Client: How does a minibinder grip a surface where greasy side chains lie among lysines and carboxylates? My target is an HD/PDEase domain-containing protein.

Target sequence: MKNKLKDLFQDLLDLIEDRALADKVVDVLTDAAEQGNWQPEDLEKIPFTLLTNTQGINLIEHTKAVTYASLGIADALEKAYKNLPYSINRDWLIAGGILHDVGKFIEIGRDENGNYIKSHRGKLLRHPISGAILAAHHGLGEEIQNIIANHAKEGEGRPQRIETVLIHQADFATFNPMVMMEKKILIT

Starting binder: GLSWTEKLDFLVEKAIRQNSEDIDEGLVDLMVEAFNDEEYGKELQAEVDNVKDEGKIRTLITAVKAYQRQEGSGMTKENKALAEKLLKKLEAKL

Predicted starting complex, target first:
């Protein structure tokens, strides 16, 4: 499990300067996947959401797309603005991006026929909450916990870190076209 | 507070103007309520029978399909049949 998750995220993990943080990120991913009763061969088959037809896009691909998109937004802001009025912590942005949906390893499960469904635990706790609990358990700082806990509706209208804002916008940008495709309102 | 129908109307109107995980999660929560409560189930069926706006029809189709994915084989035979019936009615309006 642990080695497979390291391999899947190695490109992003290599961008984290704080190597102890990178190790904790892998520990959180591993713990979540094991709590969800996933096997290493399952990881690339888990849909990133149940809310729309994912067209085969999996949770790993979605997580990486959001993280890379967040870095792209951060790079664009730093390049274009002569005087950026806030600081973006690159390590926290990457760690938060990798972990923002980590609770979905617990929130998504399988029924007796192998269909992907909302698990009982997912009905009790949404993934931003379960993900923040996992991060706290593995000793990730409260800044990263803020990102995970507040990247979705739980953070709406509340104080958020800049990294949380960027991750939420990247998540929205990757999700919206998929819903538009299912609604047949995306021009292709 | 808002009635079930008022909550549905609010979220459907938002979903037409914006597509977000939070809005769609809220719509699926309302579907769960309607499939687990006879009174809300009657309200959902009435909404499906009366809806004319194409954007609302497409939003309701998406919400019922997301409910089906979320529940999987955990749906009762009655709820599985009802979800399929509602989808056929909605799709026939397009």

Consultant: It has to cover nonpolar patches while giving nearby charges partners or water. All structures and outcomes here are computed, not measured, and may be mistaken.

Client: The binder's loop residue Ser73 touches and hydrogen-bonds to target Asp111. If I introduce glycine there, does binding go down?

Consultant: No, it is predicted to hold steady. Glycine keeps the backbone hydrogen bond, so the hydroxyl seems dispensable. The start remains the best design so far.

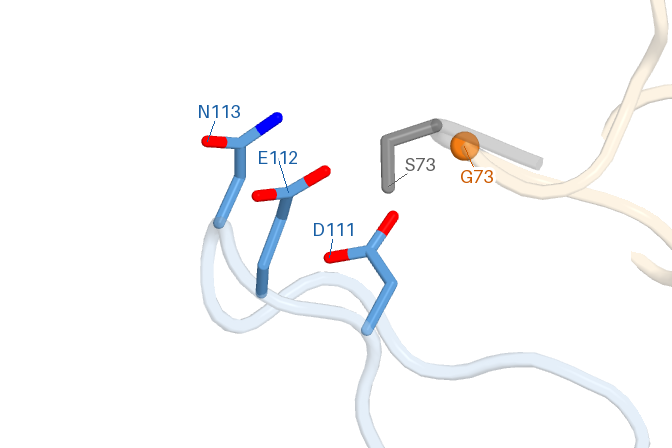
Glycine in place of Ser73 near target Asp111, with the old side chain gray, the new orange and target residues blue. These views use one predicted model apiece and draw its polar contacts as dashes; the text goes by what most predictions agree on, which may be fewer bonds.

Client: In binder helix 4, Thr59 grazes target Lys183, while Gln70 rests against target Lys118, their backbones hydrogen-bonded. What are glutamine at 59 and threonine at 70 likely to do?

Consultant: Likely diminish binding. No reliable pose emerges to show which edit is responsible.

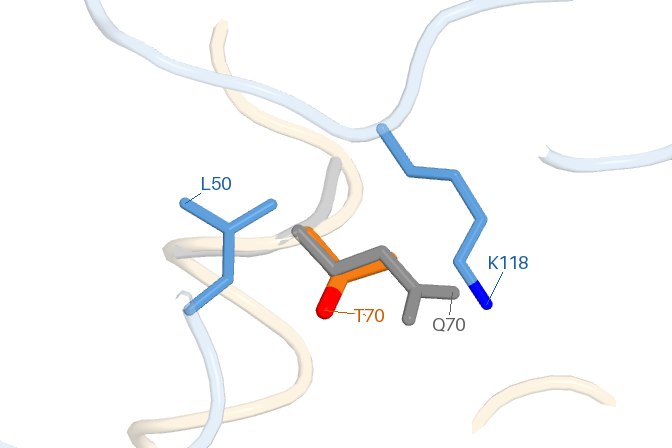
Threonine in place of Gln70, near target Leu50 and Lys118.

Client: Is binding impaired by histidine in place of loop residue Asn19, which touches target Asn176 and Val179 and hydrogen-bonds to Lys183?

Consultant: No, predicted binding is preserved. Histidine contacts target Asn176 and Met180, and its backbone bonds to Asn176, perhaps offsetting the lost Lys183 bond.

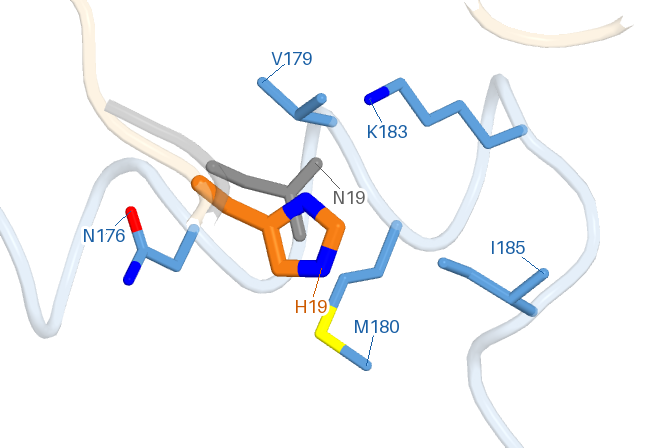
Histidine in place of Asn19, near target Asn176, Met180 and Lys183.

Client: Arg69 in helix 4 lies against target Leu50 and Thr52 and salt-bridges Glu182. If I introduce lysine there, plus methionine in place of Leu2, a loop residue without steady contact, does binding go down?

Consultant: Yes, predicted binding drops sharply, with no dependable pose. Positive charge alone may not replace arginine, though the second edit clouds that inference.

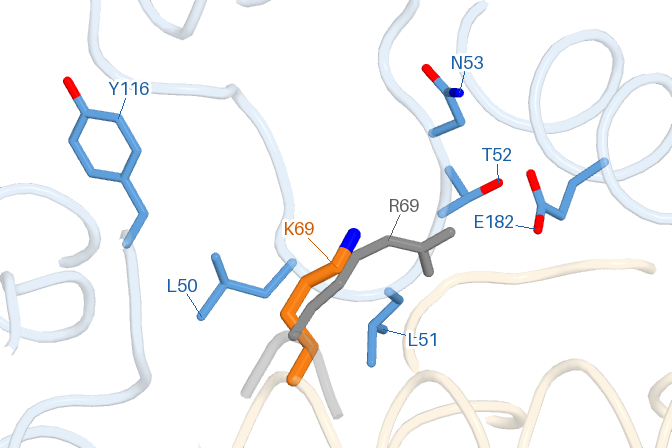
Lysine in place of Arg69, near target Leu50, Thr52 and Glu182.

Client: What about valine in place of that same Arg69, with threonine in place of Ser73, the partner of target Asp111?

Consultant: They likely diminish binding greatly, and the pose is uncertain. Valine lacks arginine's reach and charge, a plausible cause, but two positions change.

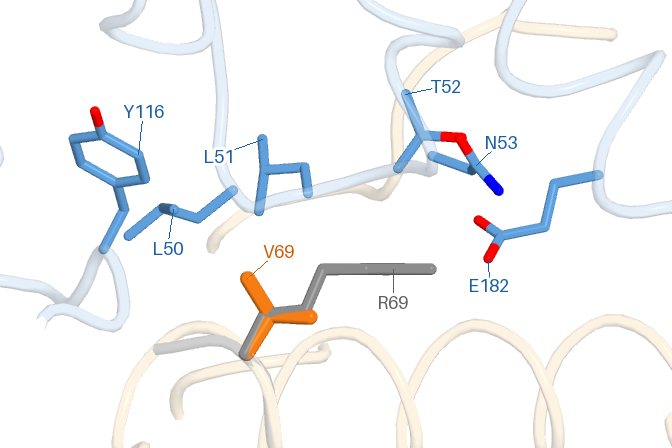
Valine in place of Arg69, laid onto the earlier design's pose near target Leu50, Thr52 and Glu182.

Client: Is binding impaired by alanine in place of Arg58, which hydrogen-bonds from helix 4 to the backbone of target Lys183?

Consultant: No, it's preserved in the prediction. Alanine only brushes Lys183, suggesting that bond contributes little.

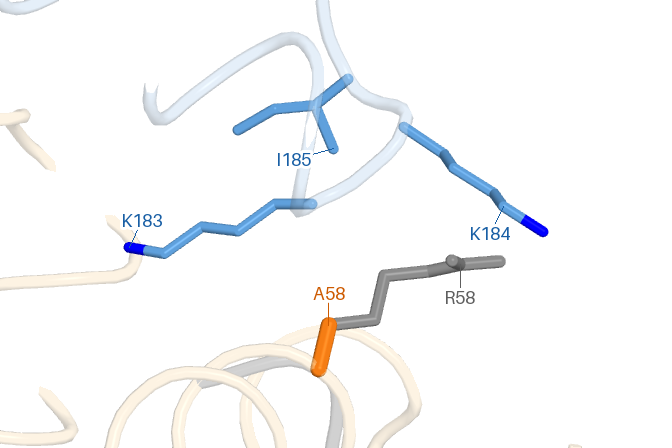
Alanine in place of Arg58, near target Lys183.

Client: If I introduce only histidine in place of Arg69, the partner of target Glu182, does binding go down?

Consultant: Yes, computed binding falls steeply, leaving no trustworthy pose. This isolates position 69. Arginine's length and broad, charged tip probably allow packing and ion pairing together, which would fit all three replacements.

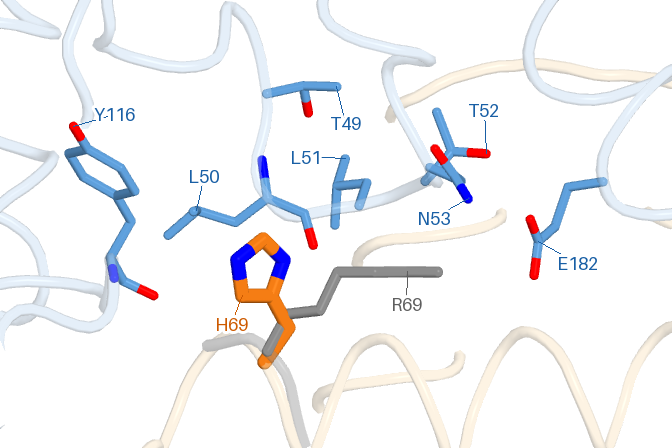
Histidine in place of Arg69, near target Leu50, Thr52 and Glu182.

Client: Asp29 in helix 2 skims target Lys153. What is tyrosine there likely to do, alongside leucine in place of Gln70, against target Lys118?

Consultant: Likely diminish binding severely. Without a reliable pose, contacts cannot explain the loss or separate the edits.

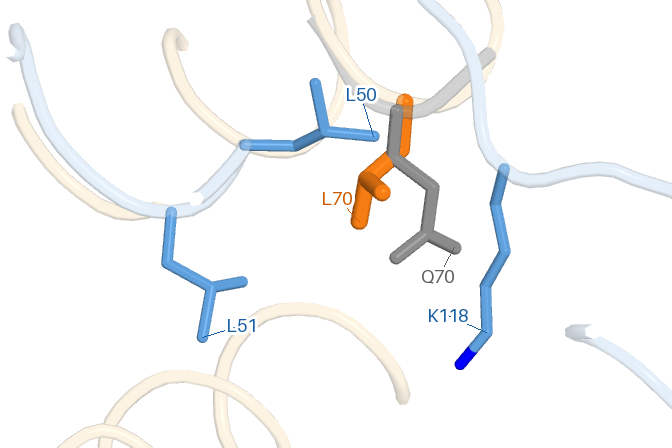
Leucine in place of Gln70, near target Leu50, Leu51 and Lys118.

Client: Glu25 in helix 2 salt-bridges target Lys118 and Arg126, while Ala63 in helix 4 has no steady contact. Is binding impaired by aspartate at 25 and valine at 63?

Consultant: No, modelled binding is preserved. Aspartate pairs with target Arg126 and Lys153, apparently trading one lysine for another, and valine stays unengaged. No edit is carried forward yet.

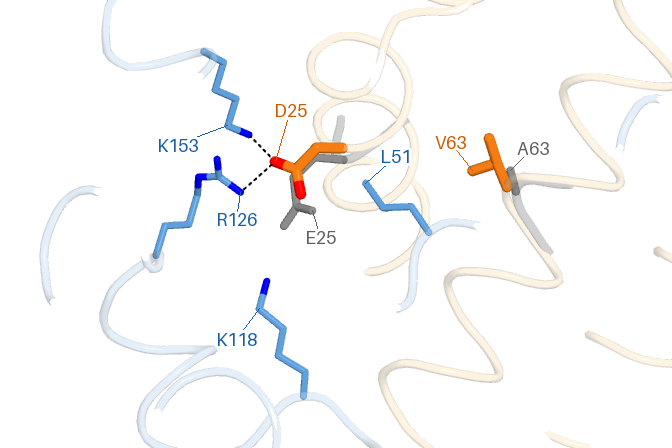
Aspartate in place of Glu25 and valine in place of Ala63, with target Lys118, Arg126 and Lys153.

Client: Asp24 in helix 2 sits against target Leu51, and Lys65 in helix 4 grazes target Glu182. If I introduce tyrosine at 24 and arginine at 65, does binding go down?

Consultant: No, predicted binding rises greatly, and both edits are kept. Tyrosine covers target Leu51 and Val179 and hydrogen-bonds to Lys183, while arginine still only grazes Glu182. Binder Gln18 also gains contact with target Phe172, and binder Arg58 and Thr59 engage Lys183 further. A ring probably suits this greasy patch better than a carboxylate, though neither edit is isolated.

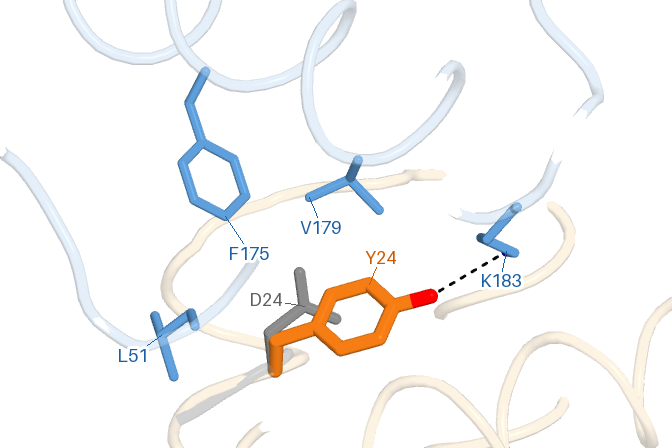
Tyrosine in place of Asp24, near target Leu51, Val179 and Lys183.

Client: Glu21 in helix 2 touches target Leu51 and Phe175 and salt-bridges Lys104, close to like-charged Asp171. What is aspartate there likely to do, with methionine in place of Gln70, beside target Lys118?

Consultant: Likely nothing, so neither stays. Aspartate loses Lys104 and Leu51, while methionine keeps the backbone bond and adds packing against target Leu50 and Leu51. The effects may cancel.

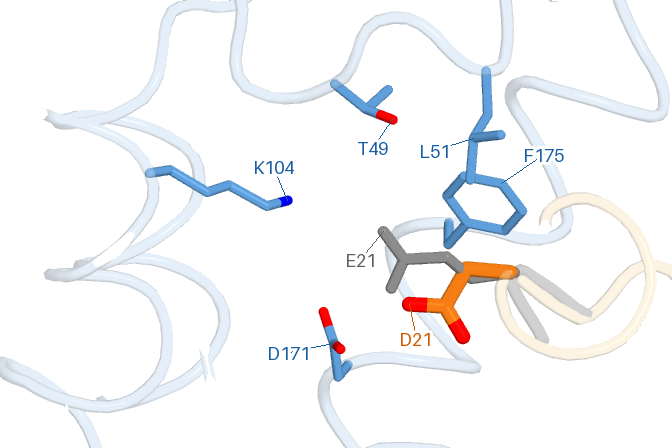
Aspartate in place of Glu21, near target Lys104, Asp171 and Phe175.

Client: Ile16 in helix 1 brushes target Lys183, and Val28 in helix 2 brushes target Leu51. Is binding impaired by asparagine at 16 and alanine at 28?

Consultant: Not at all; predicted binding is enhanced, and both join the best design so far. Asparagine has no steady contact, and alanine still skims Leu51. Binder Gln70 gains target Leu50, while binder Ala15 loses its backbone bond to Lys183. These contacts don't clearly explain the gain.

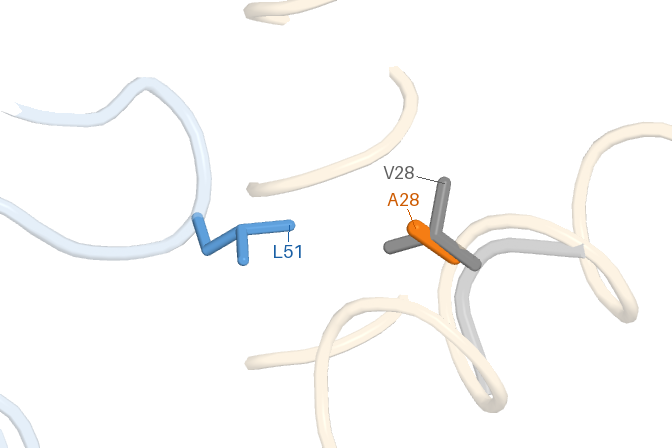
Alanine in place of Val28, near target Leu51.

Client: Thr59 now hydrogen-bonds to target Lys183. If I introduce glutamine there alone, does binding go down?

Consultant: Yes, it drops in the prediction. Glutamine touches Lys183 without the hydrogen bond, a loss that may outweigh a new bond from binder Glu21 to target Thr49.

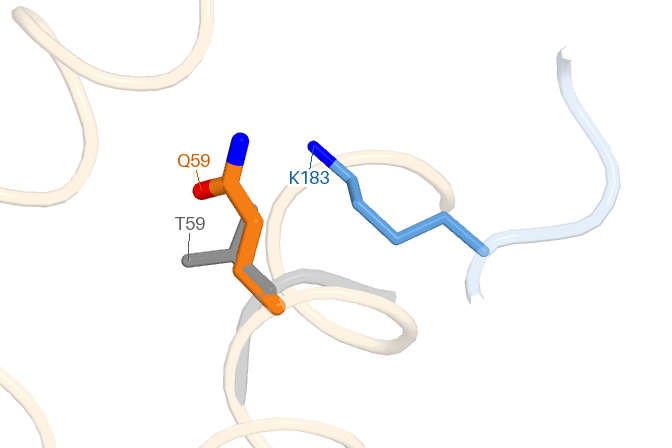
Glutamine in place of Thr59, near target Lys183.

Client: Loop residue Ser20 rests on target Phe172. What's phenylalanine in its place likely to do?

Consultant: Likely diminish binding, although the ring contacts target His168 and Phe172, and binder Glu21 bonds to target Thr49. Binder Asp22 comes near like-charged target Glu156, so an unfavorable local shift is possible.

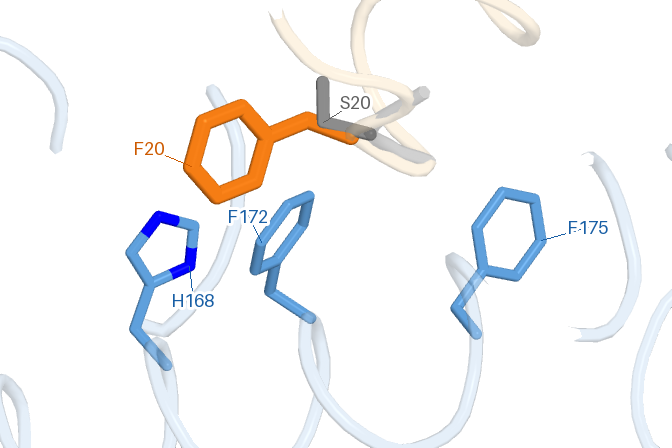
Phenylalanine in place of Ser20, near target His168 and Phe172.

Client: Is binding impaired by valine in place of Thr62, which in helix 4 just reaches target Leu51, Val179, Glu182 and Lys183?

Consultant: Not at all; computed binding is enhanced, and valine is kept. It settles against Glu182. Swapping a hydroxyl for a methyl probably suits these partly nonpolar surroundings while adding little bulk.

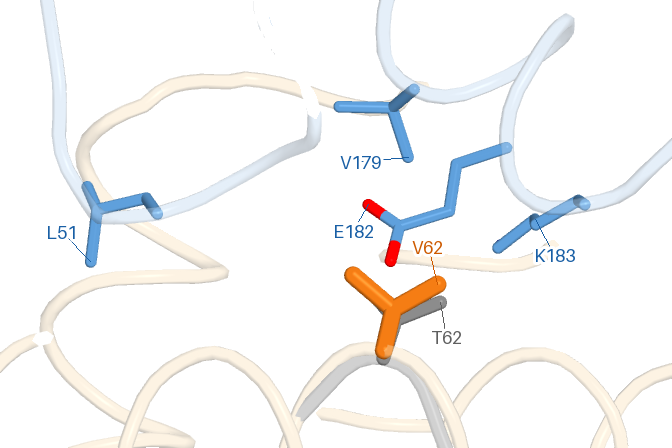
Valine in place of Thr62, near target Leu51, Val179, Glu182 and Lys183.

Client: Phe10 in helix 1 has no lasting target contact. If I introduce leucine there, does binding go down?

Consultant: No, it is expected to hold steady, presumably because leucine also stays off the interface. Phe10 remains.

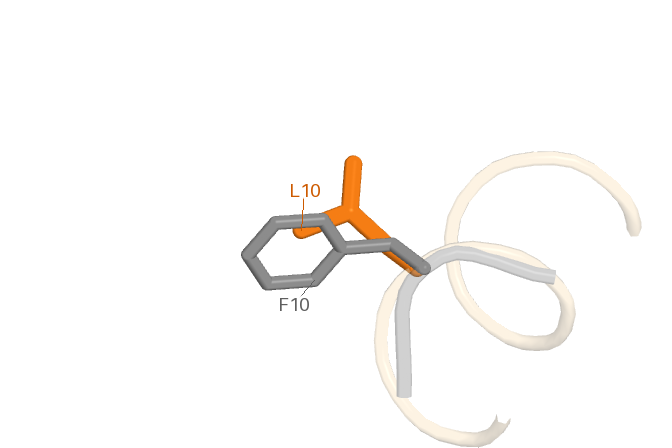
Leucine in place of Phe10, with no target residue close enough to draw.

Client: Asn19 hydrogen-bonds to target Asn176 and Lys183, and Val62 meets target Glu182. What are valine at 19 and phenylalanine at 62 likely to do?

Consultant: Likely diminish binding greatly. Valine keeps the backbone bond to Asn176 but loses the side-chain bonds. Phenylalanine spreads across target Leu51, Thr52, Val179, Glu182 and Lys183. Despite some gains elsewhere, binder Gln18 and Ser20 leave target Phe172, and binder Glu21 loses its salt bridge. The ring may wedge the binder aside, but either edit could be responsible.

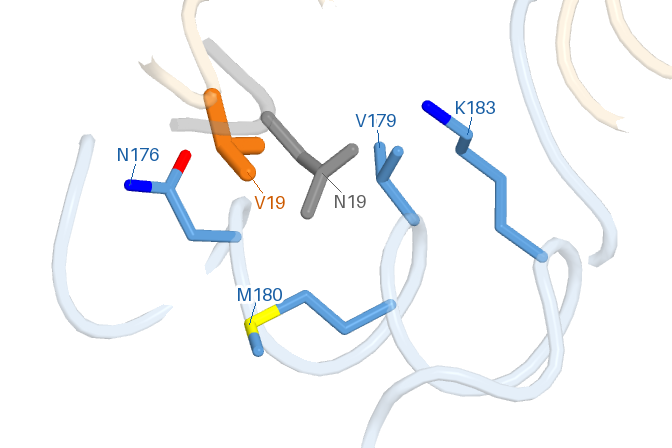
Valine in place of Asn19, near target Asn176, Val179, Met180 and Lys183.

Client: Which design comes out best overall?

Consultant: The one carrying Asn16, Tyr24, Ala28, Val62 and Arg65. It is predicted to bind far better than the start, with a confidently modelled interface.

Its sequence: GLSWTEKLDFLVEKANRQNSEDIYEGLADLMVEAFNDEEYGKELQAEVDNVKDEGKIRTLIVAVRAYQRQEGSGMTKENKALAEKLLKKLEAKL

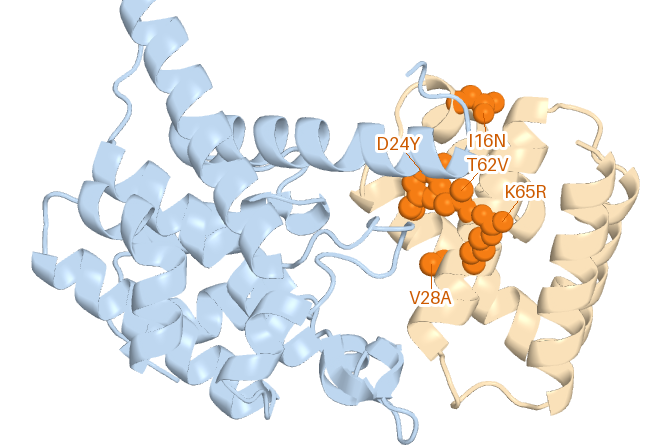
The whole final complex, with the target pale blue, the binder pale orange and side chains that differ from the start as orange spheres.

Client: So what does this target want from a binder?

Consultant: In helix 4, the predictions favor arginine at 69, spanning target Leu50, Thr52 and Glu182, a compact nonpolar side chain at 62, and threonine at 59 to hydrogen-bond with target Lys183. They also favor Tyr24 over target Leu51 and Val179, together with Arg65, which ends up salt-bridging Glu182.

Around these, the modelled interface uses acids at 21 and 25 against the target's positive charges, a polar residue at 19 beside target Asn176, and the backbone of 70 against target Lys118. The predictions argue against replacing Arg69, lengthening Thr59 to glutamine or putting a large ring at 20. Less certainly, since these edits come paired, they disfavor valine at 19, phenylalanine at 62, and threonine or leucine at 70. Added bulk can make more contacts here and still weaken predicted binding.